Our target is the crossover junction endodeoxyribonuclease RusA, with this sequence: MIKLELSVIPPSVNTLWVNKNKGRYKSKKGKEFEETAAYELKKQYKGEPTKQRLKVEIWLYFKTKTKRDIDNYNKAILDSLKGIVIEDDELIDDLTVHKIKGYGKDKVYIEILERGN

We start from a helical minibinder of 80 residues: SLEREYQRKLDRLYDRRRAIIRRYRRENGLSPEEAEEAARRALDAIAEGDSPSMRELRRELRAVLREFDRLAEEYRRRAQ

This is the structural model for those sequences.
């Protein structure tokens, strides 16, 4: 079982990208999340990204009680694992996500179970 | 239910955090915005040279966050 924590939550998918010069670019908040997540994950996970089939469980701990759509955060989190912890998102056969509000700070907790090939 | 029990405990911890910050705000004559910034700064790992009141705020907030973490771990184990 791989257990990981992030001290930041990604921006919502609705604010992850900005339109500029007829193109889409990752927002400042999106880039900051990527950098922080990569730094924190590399400190927690050593070795090559796993190539096994995976079950992934994510807990989203939000600082405030603001209403939020649970599915707005998953892609950025899974993308942050790719190339560091997991080889590819395609390996994930089961994904479970939990939303917890009013936690007092933002946090992501991740459990990854390797299931074999 | 396990979920309602968890939510009640989260609400109590959330209210404790708010009470700690509200007391700090009143003791130091801060706006609500300044008090939230102080709380953020108190949890910053690089915070050096802090006043005695800031060190006390940090101690209290860290204690509450440890309780949040303990409760989160307990709930994850019981929900499996």
């Amino acid at each position: 079982m791989i257990k990981l924590e992030l001290s930041v939550i990604p921006p919502s998918v609705n604010t992850l990208w900005v339109n500029k010069n007829k193109g889409r670019y990752k927002s400042k908040k999106g880039k900051e999340f990527e950098e922080t997540a990569a730094y924190e994950l590399k400190k927690q996970y050593k070795g090559e990204p796993t190539k096994q089939r995976l079950k992934v469980e994510i807990w989203l701990y939000f600082k405030t009680k603001t209403k939020r759509d649970i599915d707005n955060y998953n892609k950025a989190i899974l993308d942050s694992l790719k190339g560091i912890v997991i080889e590819d998102d395609e390996l994930i056969d089961d994904l479970t996500v939990h939303k917890i509000k009013g936690y007092g700070k933002d946090k992501v907790y991740i459990e990854i179970l390797e299931r074999g090939n | 239910s396990l979920e309602r029990e968890y939510q009640r405990k989260l609400d109590r911890l959330y209210d404790r955090r708010r009470a700690i910050i509200r007391r700090y705000r009143r003791e130091n004559g801060l706006s609500p915005e300044e008090a939230e910034e102080a709380a953020r700064r108190a949890l910053d790992a690089i915070a050096e040279g802090d006043s005695p009141s800031m060190r006390e705020l940090r101690r209290e907030l860290r204690a509450v966050l440890r309780e949040f973490d303990r409760l989160a771990e307990e709930y994850r184990r019981r929900a499996q």

The site is a patch of strands bearing the target's Trp59, Tyr61 and Tyr109, beside a loop that includes Gly102, Tyr103 and Gly104. The target's Lys63, Lys65, Lys105 and Lys107 add positive charge. The binder meets this surface mainly with its first and third helices. Everything said here about binding, structures and outcomes alike, comes from computed predictions rather than measurement.

We begin with aspartate in place of Tyr6, on the binder's first helix, and tyrosine in place of Arg76, on the third. Computed binding goes down. Tyr6 only grazes the target, but Arg76 lies against the target's Trp59 and Tyr109 and hydrogen-bonds to its Tyr61. That makes the arginine the likelier loss, though the variant cannot be placed reliably on the target. We keep the starting design.

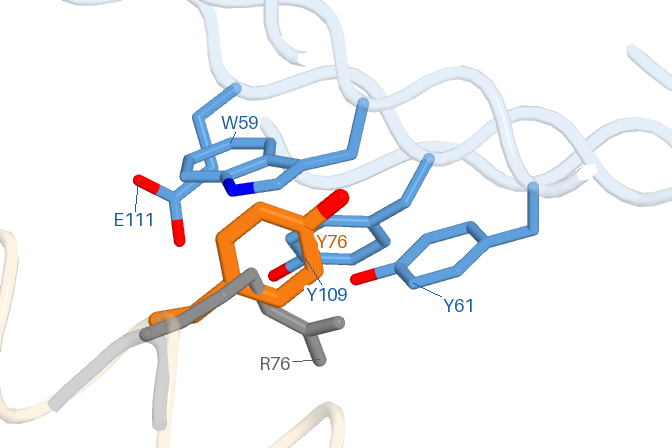
Tyrosine in place of Arg76, overlaid on the earlier pose, with the old side chain gray, the new one orange, and the target's Trp59, Tyr61 and Tyr109 blue. These views use one predicted model apiece and draw its polar contacts as dashes; the text follows the consensus of the predictions, so the two can differ.

Round two puts methionine in place of Leu65 and leucine in place of Phe68, both on the third helix. Again computed binding falls. In the starting design, Leu65 rests against the target's Lys105, and Phe68 covers its Tyr103 and Gly104. The smaller leucine may cover that loop poorly, but we have no trustworthy structure to check.

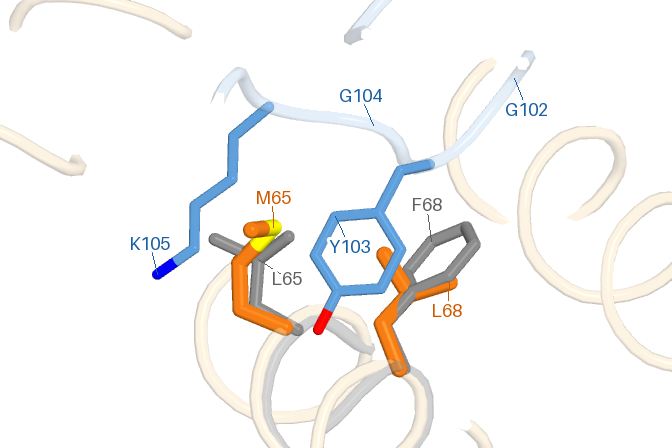
Methionine at 65 and leucine at 68, overlaid on the earlier pose beside the target's Gly102 through Lys105.

Next we pair methionine in place of Leu65 with arginine in place of Ala79. Computed binding goes up. Met65 keeps the contact with the target's Lys105 and also reaches Gly104, plausibly because its longer, flexible chain can settle against exposed backbone. Arg79, late in the third helix, brushes the target's His98, where alanine has no steady contact. Either mutation could contribute, and both go forward in the best design so far.

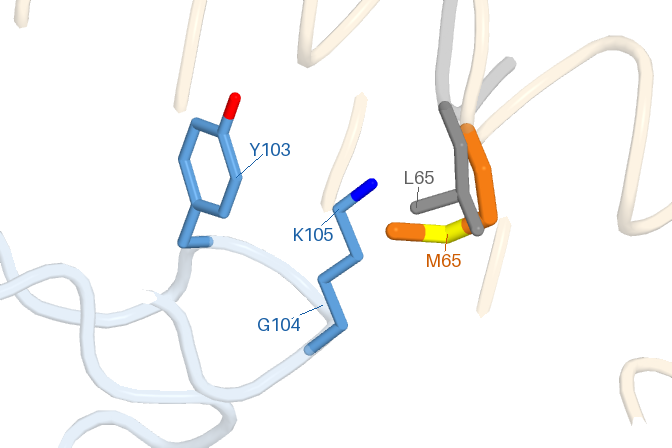
Methionine in place of Leu65, with the target's Tyr103, Gly104 and Lys105.

With glutamate in place of Arg17 and isoleucine in place of Phe68, computed binding drops sharply. Arg17, on the first helix, sits near the target's Lys63, so reversing its charge might look attractive. But it also leans on the target's Gly104, while Phe68 lies over Tyr103 and Gly104 and makes a backbone hydrogen bond to Tyr103. No dependable complex emerges, perhaps because two supports for one loop change together.

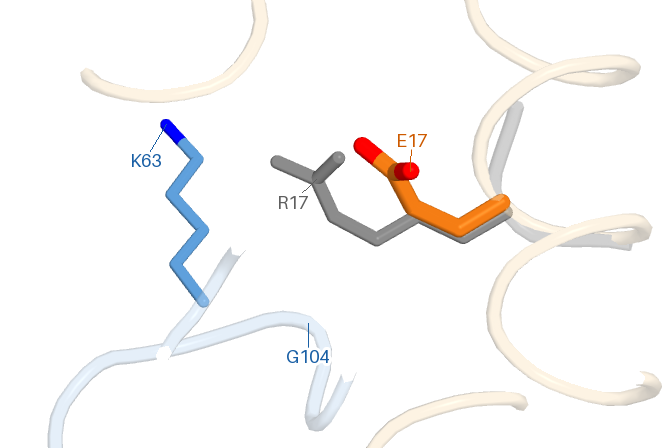
Glutamate in place of Arg17, overlaid on the earlier pose near the target's Lys63 and Gly104.

Round five tries threonine in place of Asp11 and glutamine in place of Arg76, and computed binding goes far down. On the first helix, Asp11 forms a salt bridge with the target's Lys65, which neutral threonine cannot reproduce. Glutamine has less reach than arginine and lacks the flat, charged group that suits aromatic rings. Either loss could matter, and the new contacts are uncertain.

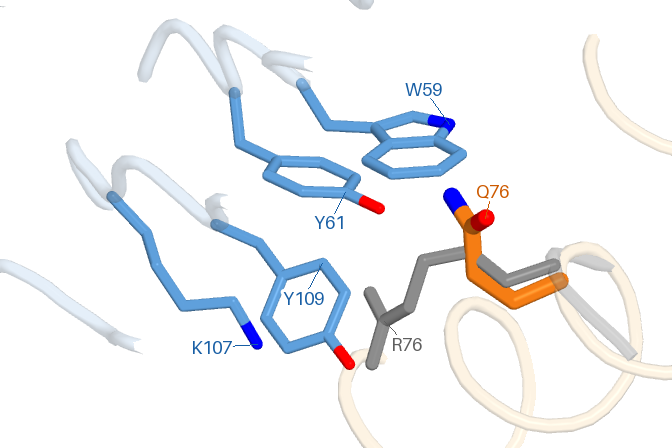
Glutamine in place of Arg76, overlaid on the earlier pose among the target's Trp59, Tyr61, Lys107 and Tyr109.

Now take lysine in place of Leu10 and phenylalanine in place of Tyr14, both on the first helix. The result is a large fall in computed binding. Leu10 normally touches the target's Tyr103, and Tyr14 lies against its Lys65 and Gly102. The variant has no reliable placement, so we can only infer that adding positive charge at a greasy contact, removing the tyrosine hydroxyl, or both, is costly.

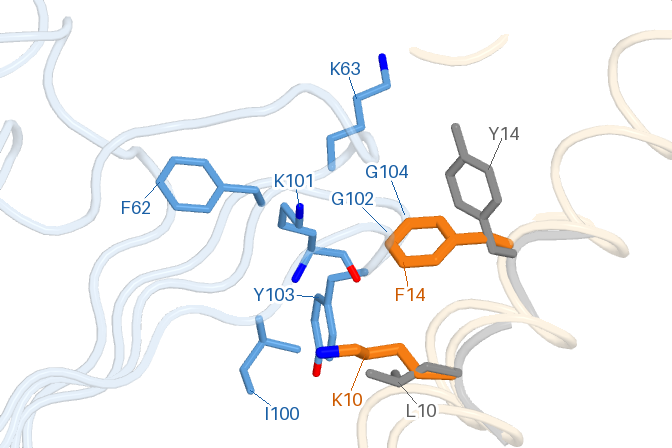
Lysine at 10 and phenylalanine at 14, overlaid on the earlier pose near the target's Lys63, Gly102 and Tyr103.

Round seven brings glutamine in place of Met65, methionine in place of Phe68 and leucine in place of Arg79. Computed binding rises sharply. Gln65 stays against the target's Lys105 and trades the Gly104 contact for a hydrogen bond to the backbone of Tyr103. Met68 keeps only the packing against that tyrosine, and Leu79 skims the target's Trp59 and His98. The binder's Asp69 actually loses its backbone hydrogen bond to the target's Tyr103 and its salt bridge to Lys107, so the contacts do not readily explain the gain. All three mutations enter the best design so far.

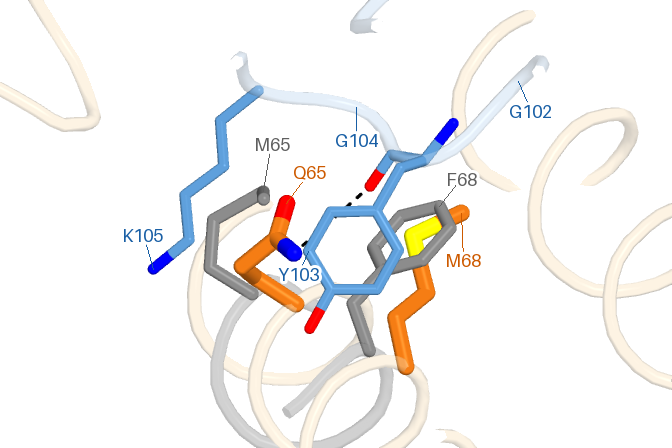
Glutamine at 65 and methionine at 68, with the target's Gly102 through Lys105.

We then put methionine in place of Gln65 and phenylalanine in place of Met68, and computed binding goes down. Both residues regain contact with the target's Gly104, the backbone hydrogen bond with its Tyr103 passes from position 65 to 68, and Asp69 recovers its bridge to the target's Lys107. However, the binder's Leu10 loses touch with Tyr103. Perhaps the rigid ring fits less comfortably around that tyrosine than methionine does.

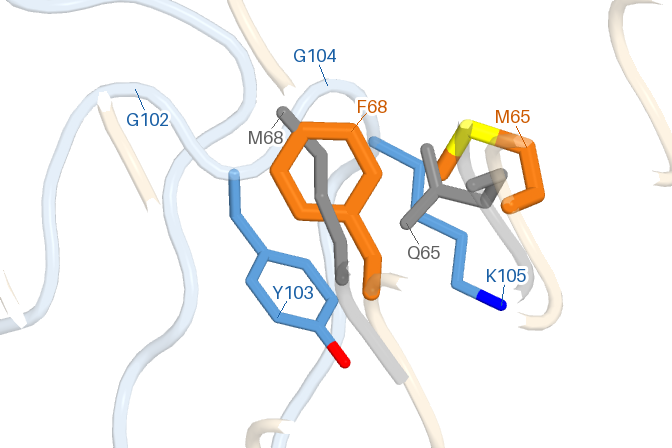
Methionine at 65 and phenylalanine at 68, with the target's Gly102 through Lys105.

In round nine, methionine in place of Gln65 and arginine in place of Leu79 leave computed binding about level. Met65 exchanges glutamine's hydrogen bond for packing along the target's Tyr103 through Lys105, and Arg79 sits more fully against its Trp59. Met68 gains a backbone hydrogen bond to the target's Tyr103, and Asp69 a bridge to its Lys107.

We keep the round seven design, but notice the comparison. This variant matches it while differing from the round three design only at position 68. That points to Met68 as the main source of the large predicted gain.

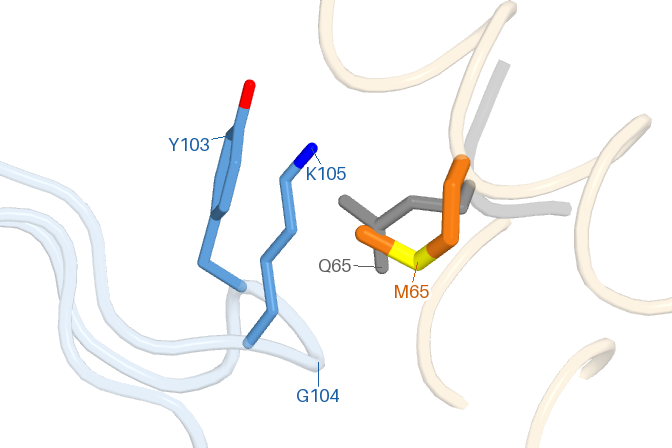
Methionine in place of Gln65, beside the target's Tyr103, Gly104 and Lys105.

Back on the first helix, we try leucine in place of Tyr14 and tyrosine in place of Arg17. Computed binding falls steeply. The original pair lies against the target's Lys65, Gly102 and Gly104. Leucine lacks a broad flat face, and tyrosine is less pliable than arginine, so the fit may suffer at either position, although the new contacts are unresolved.

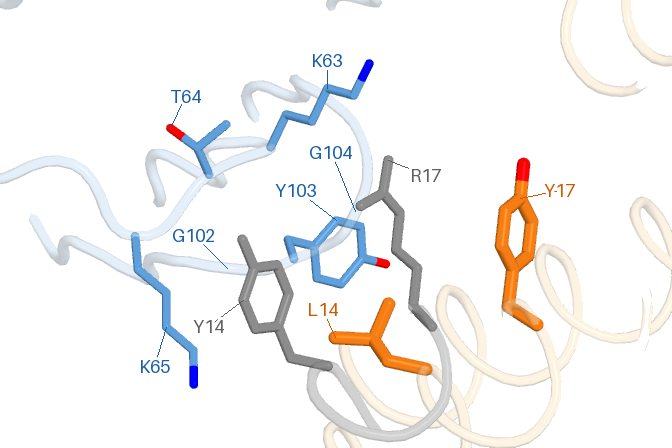
Leucine at 14 and tyrosine at 17, with the target's Lys63, Lys65, Gly102 and Gly104.

Round eleven combines phenylalanine in place of Tyr6, valine in place of Leu43 and glutamate in place of Asp69. Computed binding hardly moves. Phe6 rests on the target's Ile100, as Tyr6 does by this stage, and Val43, on the second helix, gives up only a faint touch on its Gly104. Glu69 keeps a salt bridge to the target's Lys105 but loses the hydrogen bond to Tyr103, which also loses contact with the binder's Leu10. Preserving the ring and the charge seems sufficient here, but nothing is carried forward.

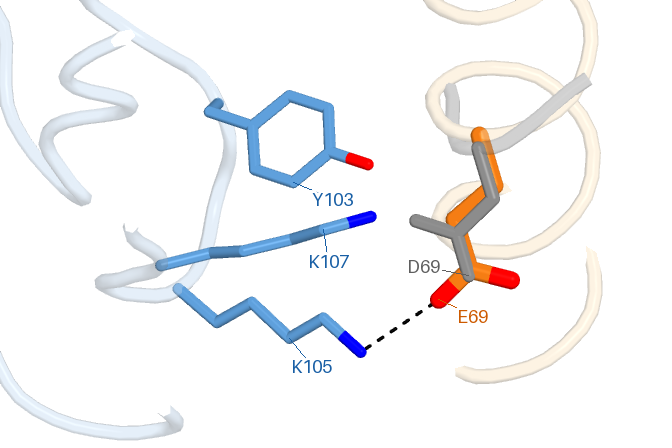
Glutamate in place of Asp69, with the target's Tyr103, Lys105 and Lys107.

Next come lysine in place of Arg17 and methionine in place of Arg76. Down goes computed binding, by a wide margin, and the model finds no convincing arrangement. Lysine keeps the charge but may not reproduce arginine's fit against the target's Gly104. Methionine could lie on aromatic rings, but its side chain cannot donate a hydrogen bond to the target's Tyr61. We cannot separate the two effects.

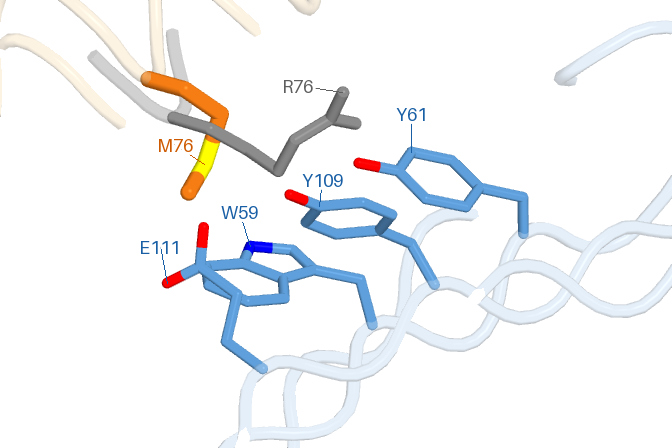
Methionine in place of Arg76, overlaid on the earlier pose near the target's Trp59, Tyr61 and Tyr109.

Round thirteen has aspartate in place of Tyr14 and tyrosine in place of Asp69, and computed binding drops heavily. One mutation removes the ring lying against the target's Lys65 and Gly102. The other removes the acid that engages its Tyr103 and Lys105. The new geometry is uncertain, but the result suggests that rings and acids each need their particular location.

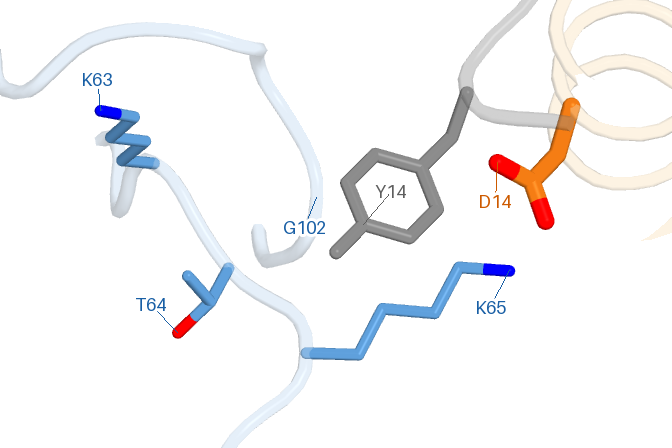
Aspartate in place of Tyr14, with the target's Lys63, Thr64, Lys65 and Gly102.

Now consider aspartate in place of Arg40, on the second helix, with methionine in place of Gln65. Computed binding goes up. Arg40 has no steady partner on the target, whereas Asp40 forms a salt bridge with its Lys63, joining the binder's Glu36. Met65 gives up glutamine's hydrogen bond and spreads along the target's Tyr103 through Lys105. Elsewhere, Met68 gains a backbone hydrogen bond to the target's Tyr103, Asp69 a bridge to its Lys107, and Gln80 a hydrogen bond to its Glu111.

Since Met65 brings no net gain in round nine, Asp40 is the likelier cause, though it is never tested alone. This becomes the best design so far.

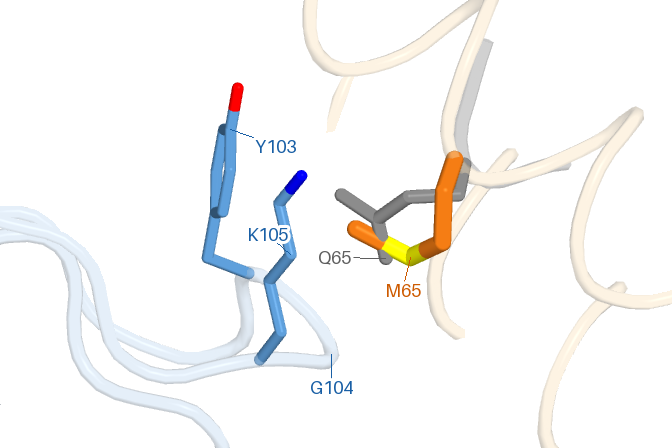
Methionine in place of Gln65, alongside the target's Tyr103, Gly104 and Lys105.

Valine in place of Leu43, together with methionine in place of Asp69, sends computed binding far down. Leu43 only skims the target's Gly104, but Asp69 hydrogen-bonds to its Tyr103 and bridges both Lys105 and Lys107. We get no reliable view of the new complex. Still, Val43 is tolerated alongside glutamate in round eleven, so losing the acid is the probable explanation.

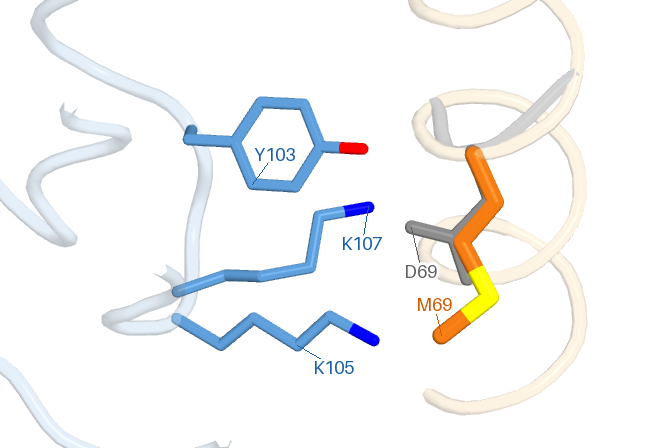
Methionine in place of Asp69, overlaid on the earlier pose beside the target's Tyr103, Lys105 and Lys107.

Round sixteen introduces tryptophan in place of Gln7 and lysine in place of Gln80. Computed binding declines sharply. On the first helix, position 7 swaps a glancing contact with the target's Lys101 for one with Lys99. At the binder's tail, the hydrogen bond to the target's Glu111 becomes a salt bridge. These contacts do not account for the fall.

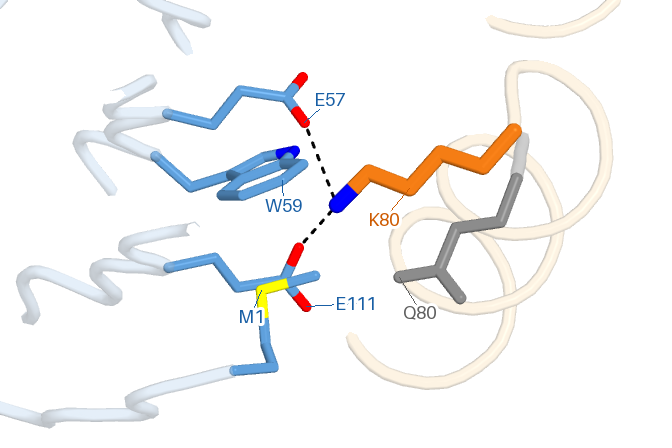
Lysine in place of Gln80, with the target's Glu57, Trp59 and Glu111.

With proline in place of Arg17 and arginine in place of Glu36, computed binding goes down a long way. Proline removes the long side chain resting on the target's Gly104 and may distort the first helix. Arginine puts a positive charge where Glu36 pairs with the target's Lys63. Either could explain why no credible complex is predicted.

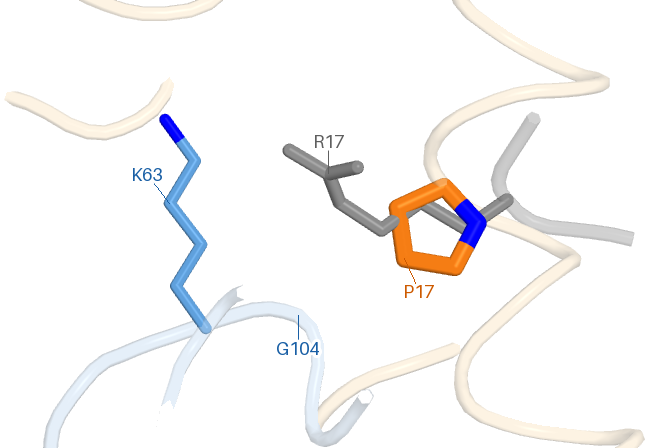
Proline in place of Arg17, overlaid on the earlier pose near the target's Lys63 and Gly104.

The best design overall is therefore the one from round fourteen: SLEREYQRKLDRLYDRRRAIIRRYRRENGLSPEEAEEAADRALDAIAEGDSPSMRELRRELRAVMREMDRLAEEYRRRLQ

It has aspartate in place of Arg40, methionine in place of both Leu65 and Phe68, and leucine in place of Ala79. Its computed binding is far above that of the start, and its interface is predicted with confidence.

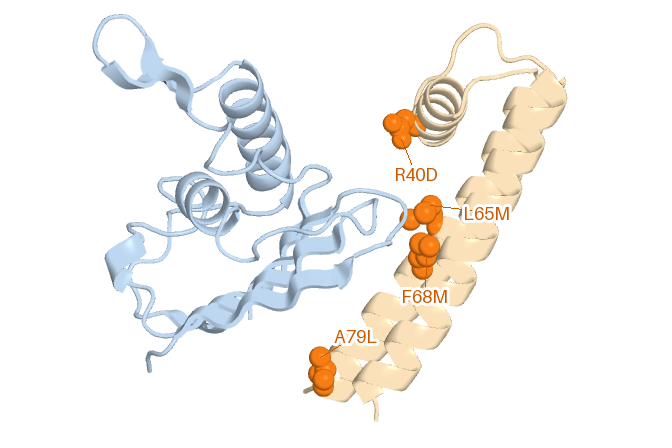
The whole final complex, with the target pale blue, the binder pale orange, and side chains that differ from the start as orange spheres.

So what does this target want from a binder? The predictions favor close, adaptable packing around the target's Tyr103 loop, with methionine over phenylalanine at binder position 68, methionine or glutamine at 65, and Leu10, Tyr14 and Arg17 retained on the first helix. They favor acids facing the target's lysines: Asp11 for Lys65, Glu36 and Asp40 for Lys63, and Asp69 for Lys105 and Lys107, with glutamate tolerated at 69. Over the target's aromatic strands they favor Arg76, which both packs and hydrogen-bonds. Binder positions 43 and 79 appear more forgiving.

The predictions argue against removing the acid at 69 or replacing Tyr14, Arg17 or Arg76, even with similar residues, though each of those mutations is tested only alongside another. They also caution against judging by charge pairs alone. Both arginines sit near target lysines in the best design, and a variant can gain a salt bridge while its computed binding goes down.